# Changing a nanobody against a SprT-like protein

The target is a SprT-like domain-containing protein from Candidatus Woykebacteria, possibly just one domain of it. The site combines a largely hydrophobic helical surface, its acidic edge, neighbouring strands and the N-terminus.

Target sequence: MVQINKVYVRFGRTSRTRFGSIRLRSEDNSTLIMVTRMFQNPAFPEEVVDHTLAHELVHYIHGFSSPYPRLHKFPHRGGIIDKEMKDRGMGNLVSYYRKWVNLYAKTL

Starting nanobody: QVQLVESVGGLVQPGDSLRLSCAASGPVLFIFPMAWFRQVPGKEREFVSHIRVIGRIKYADSVEGRFTISRDSAKRTVYLQMNTLAPEDTAAYYCAANTFGLRPQNLARNMGSWGQGTLVTVSS

This is the structural model for those sequences.
């Protein structure tokens, strides 16, 4: 994944259901990736934090909230995020997150 | 592809402090976990510490409380502050990058990129 603008990664607000976000800043054409403040708690697995970041980076390279050409009209349809992650050798994160989120959802 | 360059290590006395740095270069996003390992000649590389871009940190038990890892995204640099050094801390220290998908992050074989290493010697 090649960086083509300034990219910032920060904790955002606490959210139990929305773990990550990506936004292009009009002020300076930088990209801001935010991760839920809930993940400051080390009890949450490292794989979940990594999956959250990788998911937003797939959006970045697909041209969503970045200067890359927009590749998909509907960035969450057809499993395109999971496919991109698997193609890049992150299949273990996809599998881990799927199992984890199913159990996590039962705690809400 | 990321290239990692460690700062020069040193020869120090027991109880001294030393700060190592690791600069990452290349066109790739500086968002992967970064780690420090160390190696005594004739032994396998030993995990020391790792840090994520969002500041989640882990230490080996042998260094926790004495060593501090930190990260400066603007300078694309990771630091290892080593305090209260003892002769058993003598080793070659390596900076490493873990690409996403390599697990666990405390295993040397799972690192995607390595620095050249820098020698830290604590006299006895």
């Amino acid at each position: 994944m090649v960086q083509i603008n300034k990219v910032y990664v920060r904790f955002g607000r606490t959210s139990r259901t929305r773990f990550g976000s990506i936004r292009l800043r009009s002020e300076d054409n930088s990209t801001l990736i935010m991760v839920t403040r809930m993940f400051q708690n080390p009890a949450f697995p490292e794989e979940v934090v990594d999956h959250t970041l990788a998911h937003e980076l797939v959006h970045y390279i697909h041209g969503f909230s970045s200067p890359y050409p927009r590749l998909h009209k509907f960035p969450h349809r057809g499993g395109i995020i999971d496919k991109e992650m698997k193609d890049r050798g992150m299949g273990n994160l996809v599998s881990y997150y799927r199992k984890w989120v199913n159990l996590y959802a039962k705690t809400l | 592809q990321v290239q990692l360059v460690e700062s020069v290590g040193g020869l120090v006395q027991p109880g001294d402090s030393l700060r190592l740095s690791c600069a990452a270069s290349g066109p790739v996003l500086f968002i992967f976990p970064m780690a420090w390992f160390r190696q005594v000649p004739g032994k396998e590389r030993e995990f020391v510490s790792h840090i994520r871009v969002i500041g989640r940190i882990k230490y080996a038990d042998s260094v926790e409380g004495r060593f501090t890892i930190s990260r400066d995204s603007a300078k694309r640099t990771v630091y290892l502050q080593m305090n209260t050094l003892a002769p058993e801390d003598t080793a070659a220290y390596y900076c490493a990058a873990n690409t996403f998908g390599l697990r666990p992050q405390n295993l040397a074989r799972n690192m995607g990129s390595w620095g050249q290493g820098t020698l830290v010697t604590v006299s006895s």

Residues are numbered sequentially along each chain, not by an antibody scheme. All structures and outcomes here are computed predictions, unverified by measurement.

## V28S + F30W

Q: Is the predicted effect of V28S + F30W on affinity positive, negative, or null?

A: Null, so the starting design remains the running best. In CDR1, Val28 and Phe30 only graze the target's N-terminal segment. Ser28 still brushes target Met1 and Trp30 finds no lasting partner, so little contact is gained or lost.

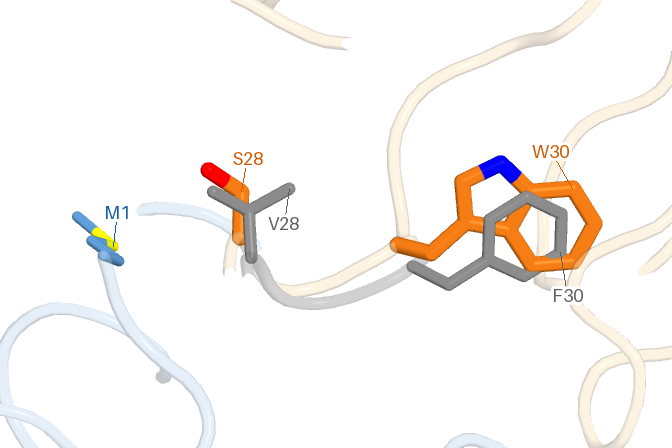
V28S + F30W beside target Met1, with old side chains gray, new ones orange and target residues blue. Dashes in these pictures mark polar contacts in a single prediction; some don't hold up in repeat predictions, and the text doesn't count them.

## I54R + Q105L

Q: Give me a call on I54R + Q105L: keep, cut, or indifferent?

A: Cut; predicted binding worsens. Ile54 in CDR2 rests against target Phe11, Val35 and Val49, while Gln105 in CDR3 skims target Glu46 and Asp50. The candidate cannot be placed reliably. A positive charge may suit that hydrophobic patch poorly, but neither change is isolated.

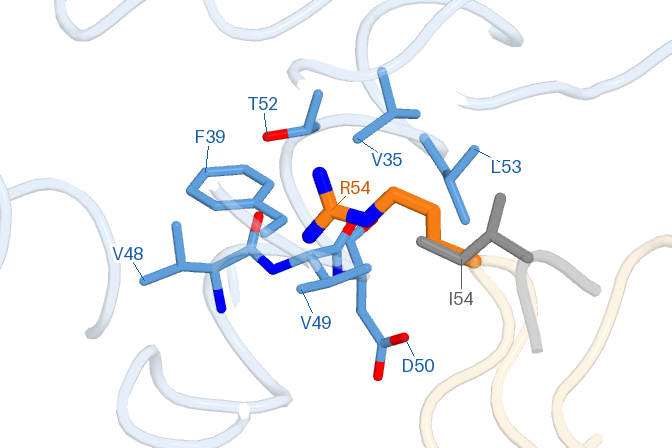
I54R laid onto the earlier pose, near target Val35, Val49 and Leu53.

## P33T + I54L

Q: If P33T + I54L were the only difference from the running best, would predicted binding remain the same?

A: No, it would increase greatly, and both changes carry forward. Leu54 lies along target strand residues Val9, Arg10, Phe11 and Val35, giving up Val49. Thr33 in CDR1 loses proline's faint contact with target Asp50. The binder repositions, bringing its Phe30 onto target Val9 and Leu57, though some backbone hydrogen bonds disappear. Leucine's shape may fit the strands better, but the credit belongs to the pair.

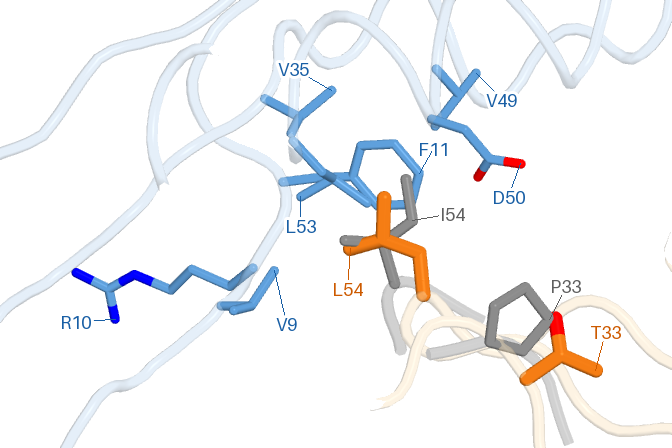
P33T + I54L with target Val9, Arg10, Phe11, Val35 and Asp50.

## L29F + F30W

Q: How does modelled binding shift, if at all, with L29F + F30W?

A: It shifts downward. Binder Leu29 nestles among target Met1, Val2, Tyr60 and Ile61, whereas Phe29 only grazes the N-terminus. Trp30 keeps target Leu57 but trades Val9 for Val7. The larger rings may fit this surface less well.

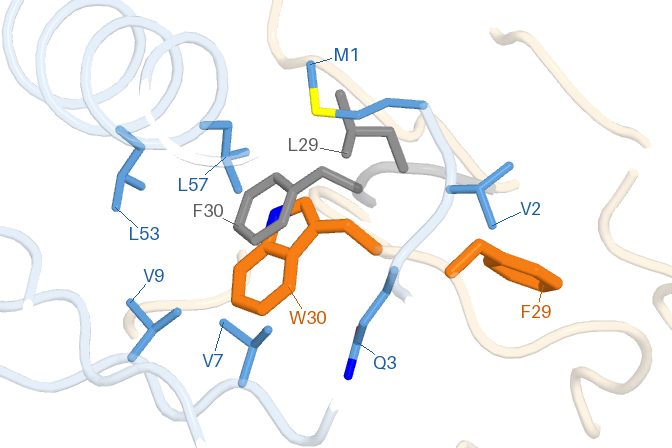
L29F + F30W with target Met1, Val2, Val7, Val9 and Leu57.

## P27E + L54F

Q: Is P27E + L54F predicted to bind worse than the running best?

A: Yes, it is worse. In CDR1, Glu27 contacts target Met1 in place of proline's partner Val2, and binder Leu29 and Phe30 lose target Val2 and Val9, respectively. Phe54 retains most strand contacts, so the rearranged CDR1 may be responsible.

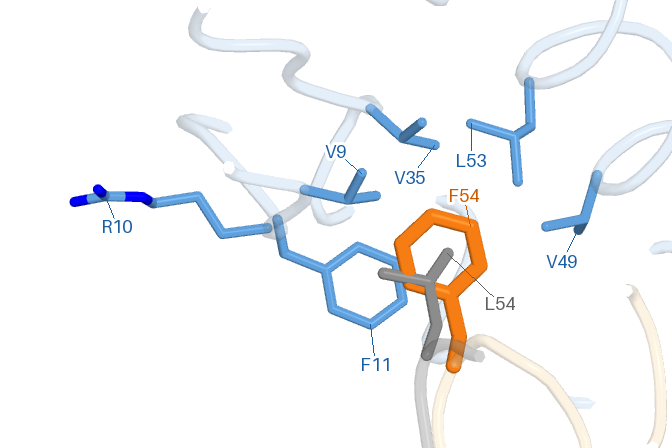
L54F with target Val9, Phe11, Val35 and Val49.

## L54E

Q: Is the computed effect of L54E on affinity positive, negative, or null?

A: Null, so Leu54 stays. Glu54 leans on target Phe11 and Val49 but leaves Val9, Arg10 and Val35. New contacts elsewhere, including binder Phe32 against target Leu53, may offset the usual cost of a charge beside hydrophobic residues.

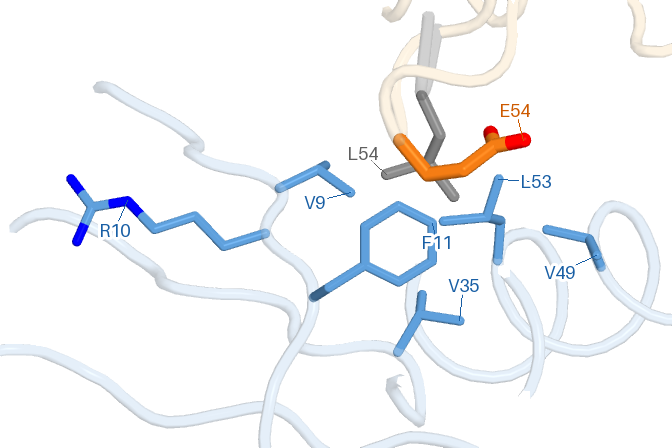
L54E with target Val9, Arg10, Phe11 and Val49.

## L54F

Q: What is the call on L54F: keep, cut, or indifferent?

A: Indifferent; predicted binding is flat, and Leu54 stays. The ring keeps leucine's partners and adds target Val49 and Leu53 without evident benefit. This suggests that P27E, alone or in combination, causes the earlier pair's decline.

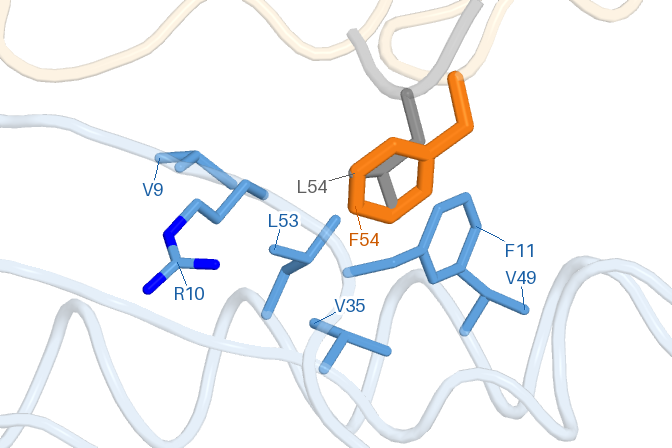
L54F with target Phe11, Val35, Val49 and Leu53.

## L54I + M111W

Q: With L54I + M111W as the only difference, would modelled binding remain the same?

A: No, it would decrease. Ile54 touches target Phe11 and Val49 but loses Val9, Arg10 and Val35. Neither methionine nor tryptophan at CDR3 position 111 holds a target contact. Reduced strand packing is a plausible cause, though Trp111 could act indirectly.

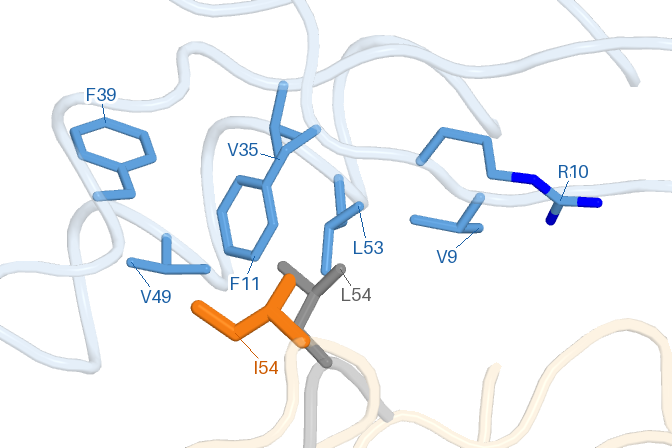
L54I with target Val9, Phe11, Val35 and Val49.

## F32A

Q: Can you tell me how predicted binding shifts, if at all, with F32A?

A: It shifts downward. Phe32 in CDR1 covers Asp50, Ala54 and Leu57 on the target helix. Alanine keeps none of these contacts, presumably because its methyl group cannot span the gap.

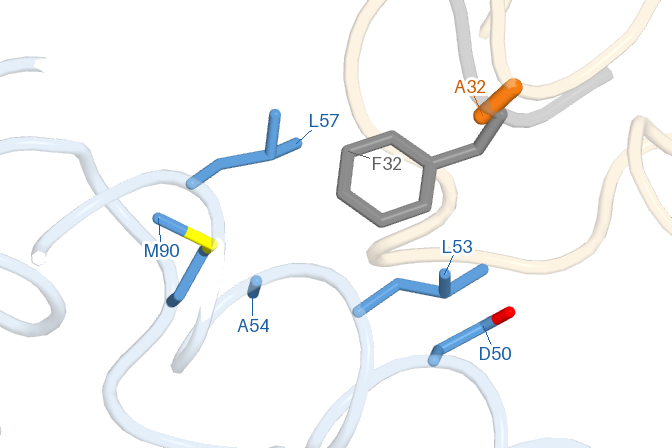
F32A with target Asp50, Ala54 and Leu57.

## L54R

Q: Is L54R expected to bind worse than the running best?

A: Yes, far worse. Leucine's packing against the target strands gives way to a complex too uncertain to interpret. Since glutamate is tolerated, charge as such is an insufficient explanation. Arginine's length, or its positive charge near target Arg10, may be the problem.

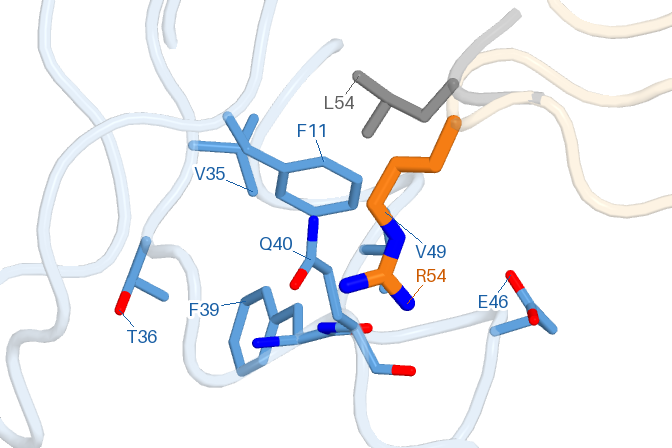
L54R laid onto the earlier pose, near target Phe11, Val35 and Val49.

## Q105M

Q: Is the modelled effect of Q105M on affinity positive, negative, or null?

A: Null, so Gln105 stays. Its amide hydrogen-bonds to target Asp50, which methionine merely brushes. That bond may be worth little, or a new backbone hydrogen bond between binder Phe30 and target Met1 may compensate.

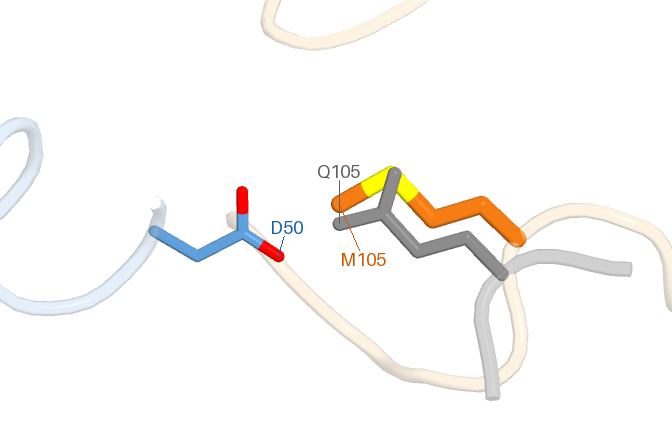
Q105M beside target Asp50.

## L54V

Q: Give me a call on L54V: keep, cut, or indifferent?

A: Cut; predicted binding worsens. Val54 meets target Phe11, Val49 and Leu53 but, like isoleucine, loses Val9, Arg10 and Val35. Glutamate loses these without penalty, so valine's short, beta-branched shape may also matter.

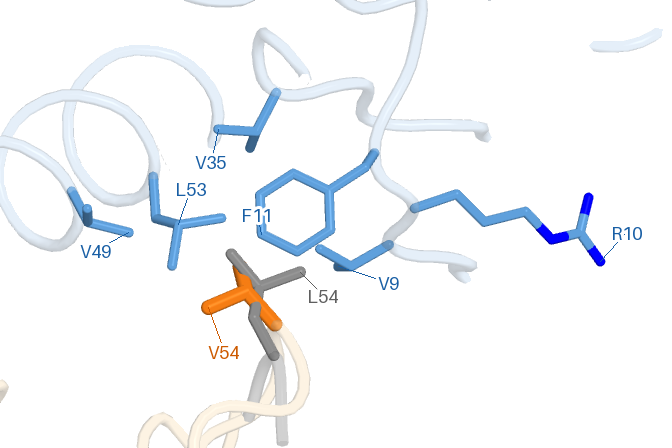
L54V with target Phe11, Val35, Val49 and Leu53.

## L102I

Q: If L102I were the only difference, would computed binding remain the same?

A: Yes, about the same, and Leu102 stays. Either isomer at this CDR3 position just skims target Gly89, so branching probably has little to affect.

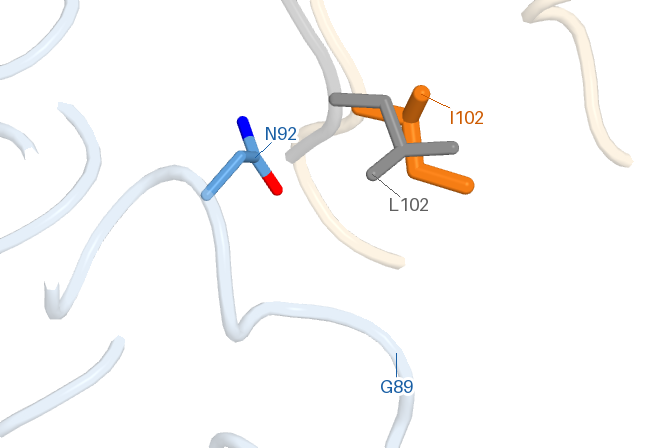
L102I near target Gly89 and Asn92.

## P27T + F30Y

Q: How does predicted binding shift, if at all, with P27T + F30Y?

A: It shifts sharply downward. Thr27 keeps target Val2 and adds a backbone hydrogen bond with Gln3. Tyr30 keeps target Val9 and Leu57 and adds Leu53, while binder Leu29 loses target Val2. These contacts do not explain so large a drop. Burying tyrosine's hydroxyl or losing proline's rigidity could contribute.

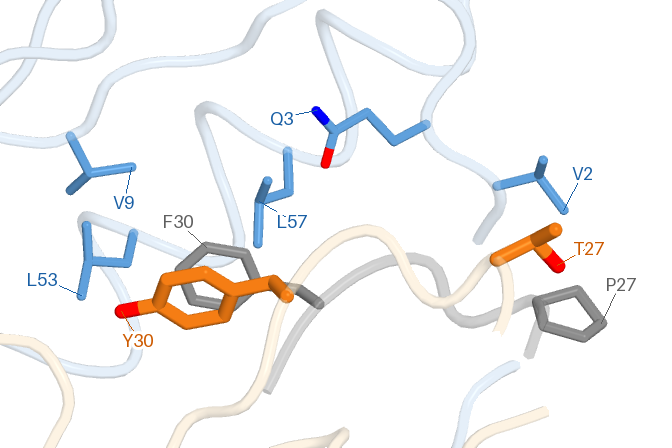
P27T + F30Y with target Val2, Gln3, Val9 and Leu57.

## N110G

Q: Is N110G predicted to bind worse than the running best?

A: No, it is better, and it becomes the running best. Neither residue at this CDR3 position steadily touches the target, but binder Phe32 gains contact with target Leu53. The benefit is probably indirect, perhaps because glycine allows a more comfortable loop conformation.

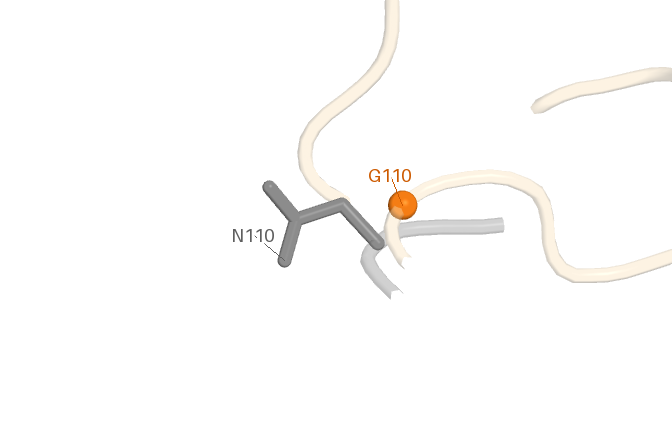
N110G, with no target residue close enough to draw.

## L29P + F32G

Q: Is the expected effect of L29P + F32G on affinity positive, negative, or null?

A: Negative. Pro29 loses leucine's hold on target Val2, and Gly32 gives up the ring's contacts with target Leu53, Ala54 and Leu57. The binder moves, and its Phe100 leaves target Arg88 and Met90. Both changes remove hydrophobic packing, so either could be responsible.

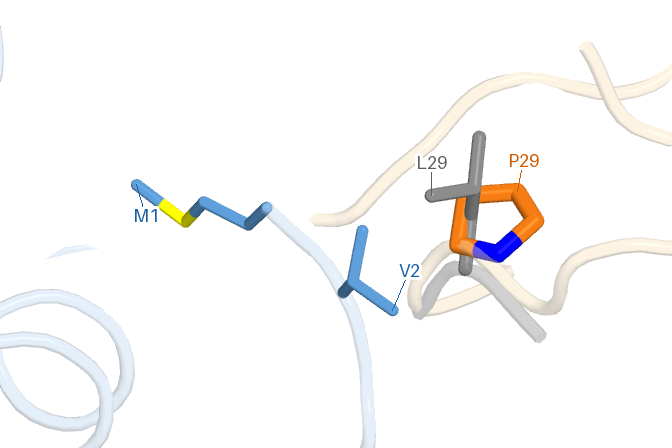
L29P beside target Met1 and Val2.

## L54W

Q: What is the call on L54W: keep, cut, or indifferent?

A: Cut; modelled binding worsens greatly. Trp54 keeps target Phe11 but exchanges the other strand contacts for helix residues Glu46, Val49, Asp50 and Leu53. Binder Arg52 also stops packing against target Glu46. The indole may be too bulky for a space that accepts phenylalanine.

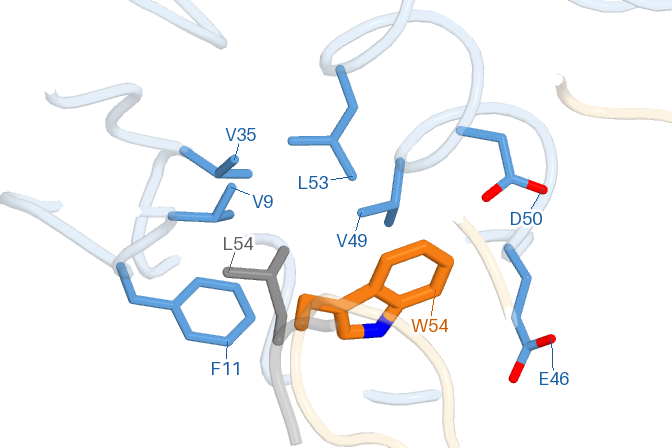
L54W with target Phe11, Glu46, Val49 and Asp50.

## L29F + F30E

Q: With L29F + F30E as the only difference, would predicted binding remain the same?

A: No, it would fall steeply. Binder position 29 loses target Val2, and position 30 loses target Val9 and Leu57. Both new residues contact target Gln3 instead as the nanobody moves. Glutamate probably replaces the hydrophobic ring poorly, though Phe29 may share the blame.

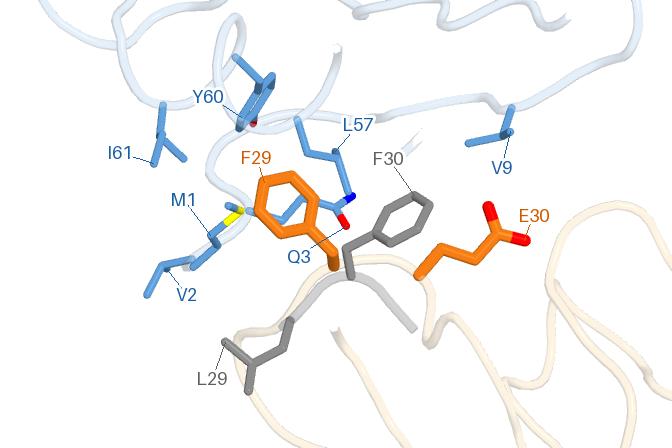
L29F + F30E with target Val2, Gln3, Val9 and Leu57.

## R56N + P104I

Q: Is R56N + P104I expected to bind worse than the running best?

A: No, it is better, and both changes carry forward. In CDR2, Asn56 gives up arginine's contacts with target Gln40 and Pro42 and its salt bridge to Glu46. Binder Lys58 takes over that bridge, and binder Arg52 hydrogen-bonds to the same glutamate's backbone. In CDR3, Ile104 grazes target Gly89, where proline has no stable contact. The reorganized polar contacts may help, but neither change is tested alone.

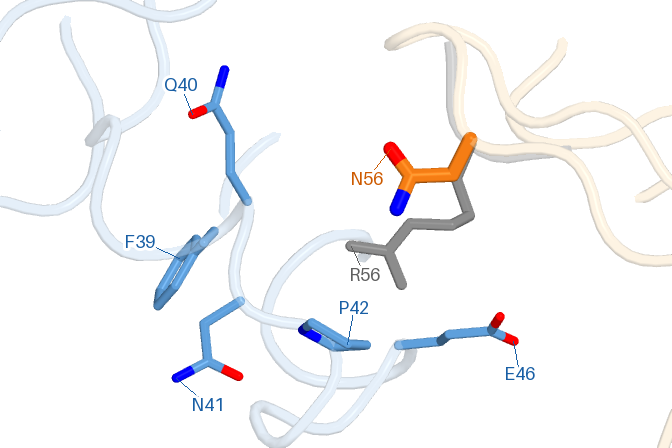
R56N near target Gln40, Pro42 and Glu46.

## The overall best

The best design carries P33T + I54L + R56N + P104I + N110G and is predicted to bind far better than the start, with a confidently modelled interface.

Final sequence: QVQLVESVGGLVQPGDSLRLSCAASGPVLFIFTMAWFRQVPGKEREFVSHIRVLGNIKYADSVEGRFTISRDSAKRTVYLQMNTLAPEDTAAYYCAANTFGLRIQNLARGMGSWGQGTLVTVSS

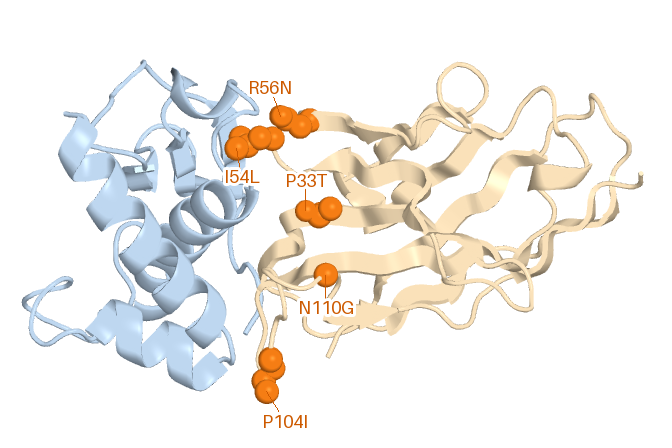
The whole final complex, with the target pale blue, the binder pale orange and side chains that differ from the start as orange spheres.

## What this target wants

The predictions favor a hydrophobic face built from all three CDRs. Binder Leu29 sits between the target's N-terminus and helix, and Phe30 spans target Val9 and Leu57. Binder Phe32 and Phe100 lay aromatic rings on the helix, although Phe100 is never varied. At the acidic edge, positively charged binder Arg52 and Lys58 pair with target Asp50 and Glu46, respectively.

Against the target strands, the predictions favor leucine at binder position 54, tolerate phenylalanine or glutamate, and disfavor valine, probably isoleucine, and especially arginine and tryptophan. They also argue against removing the binder's Phe32 ring and, on evidence from paired changes only, against replacing its Pro27, Leu29 or Phe30 once CDR1 packs this way.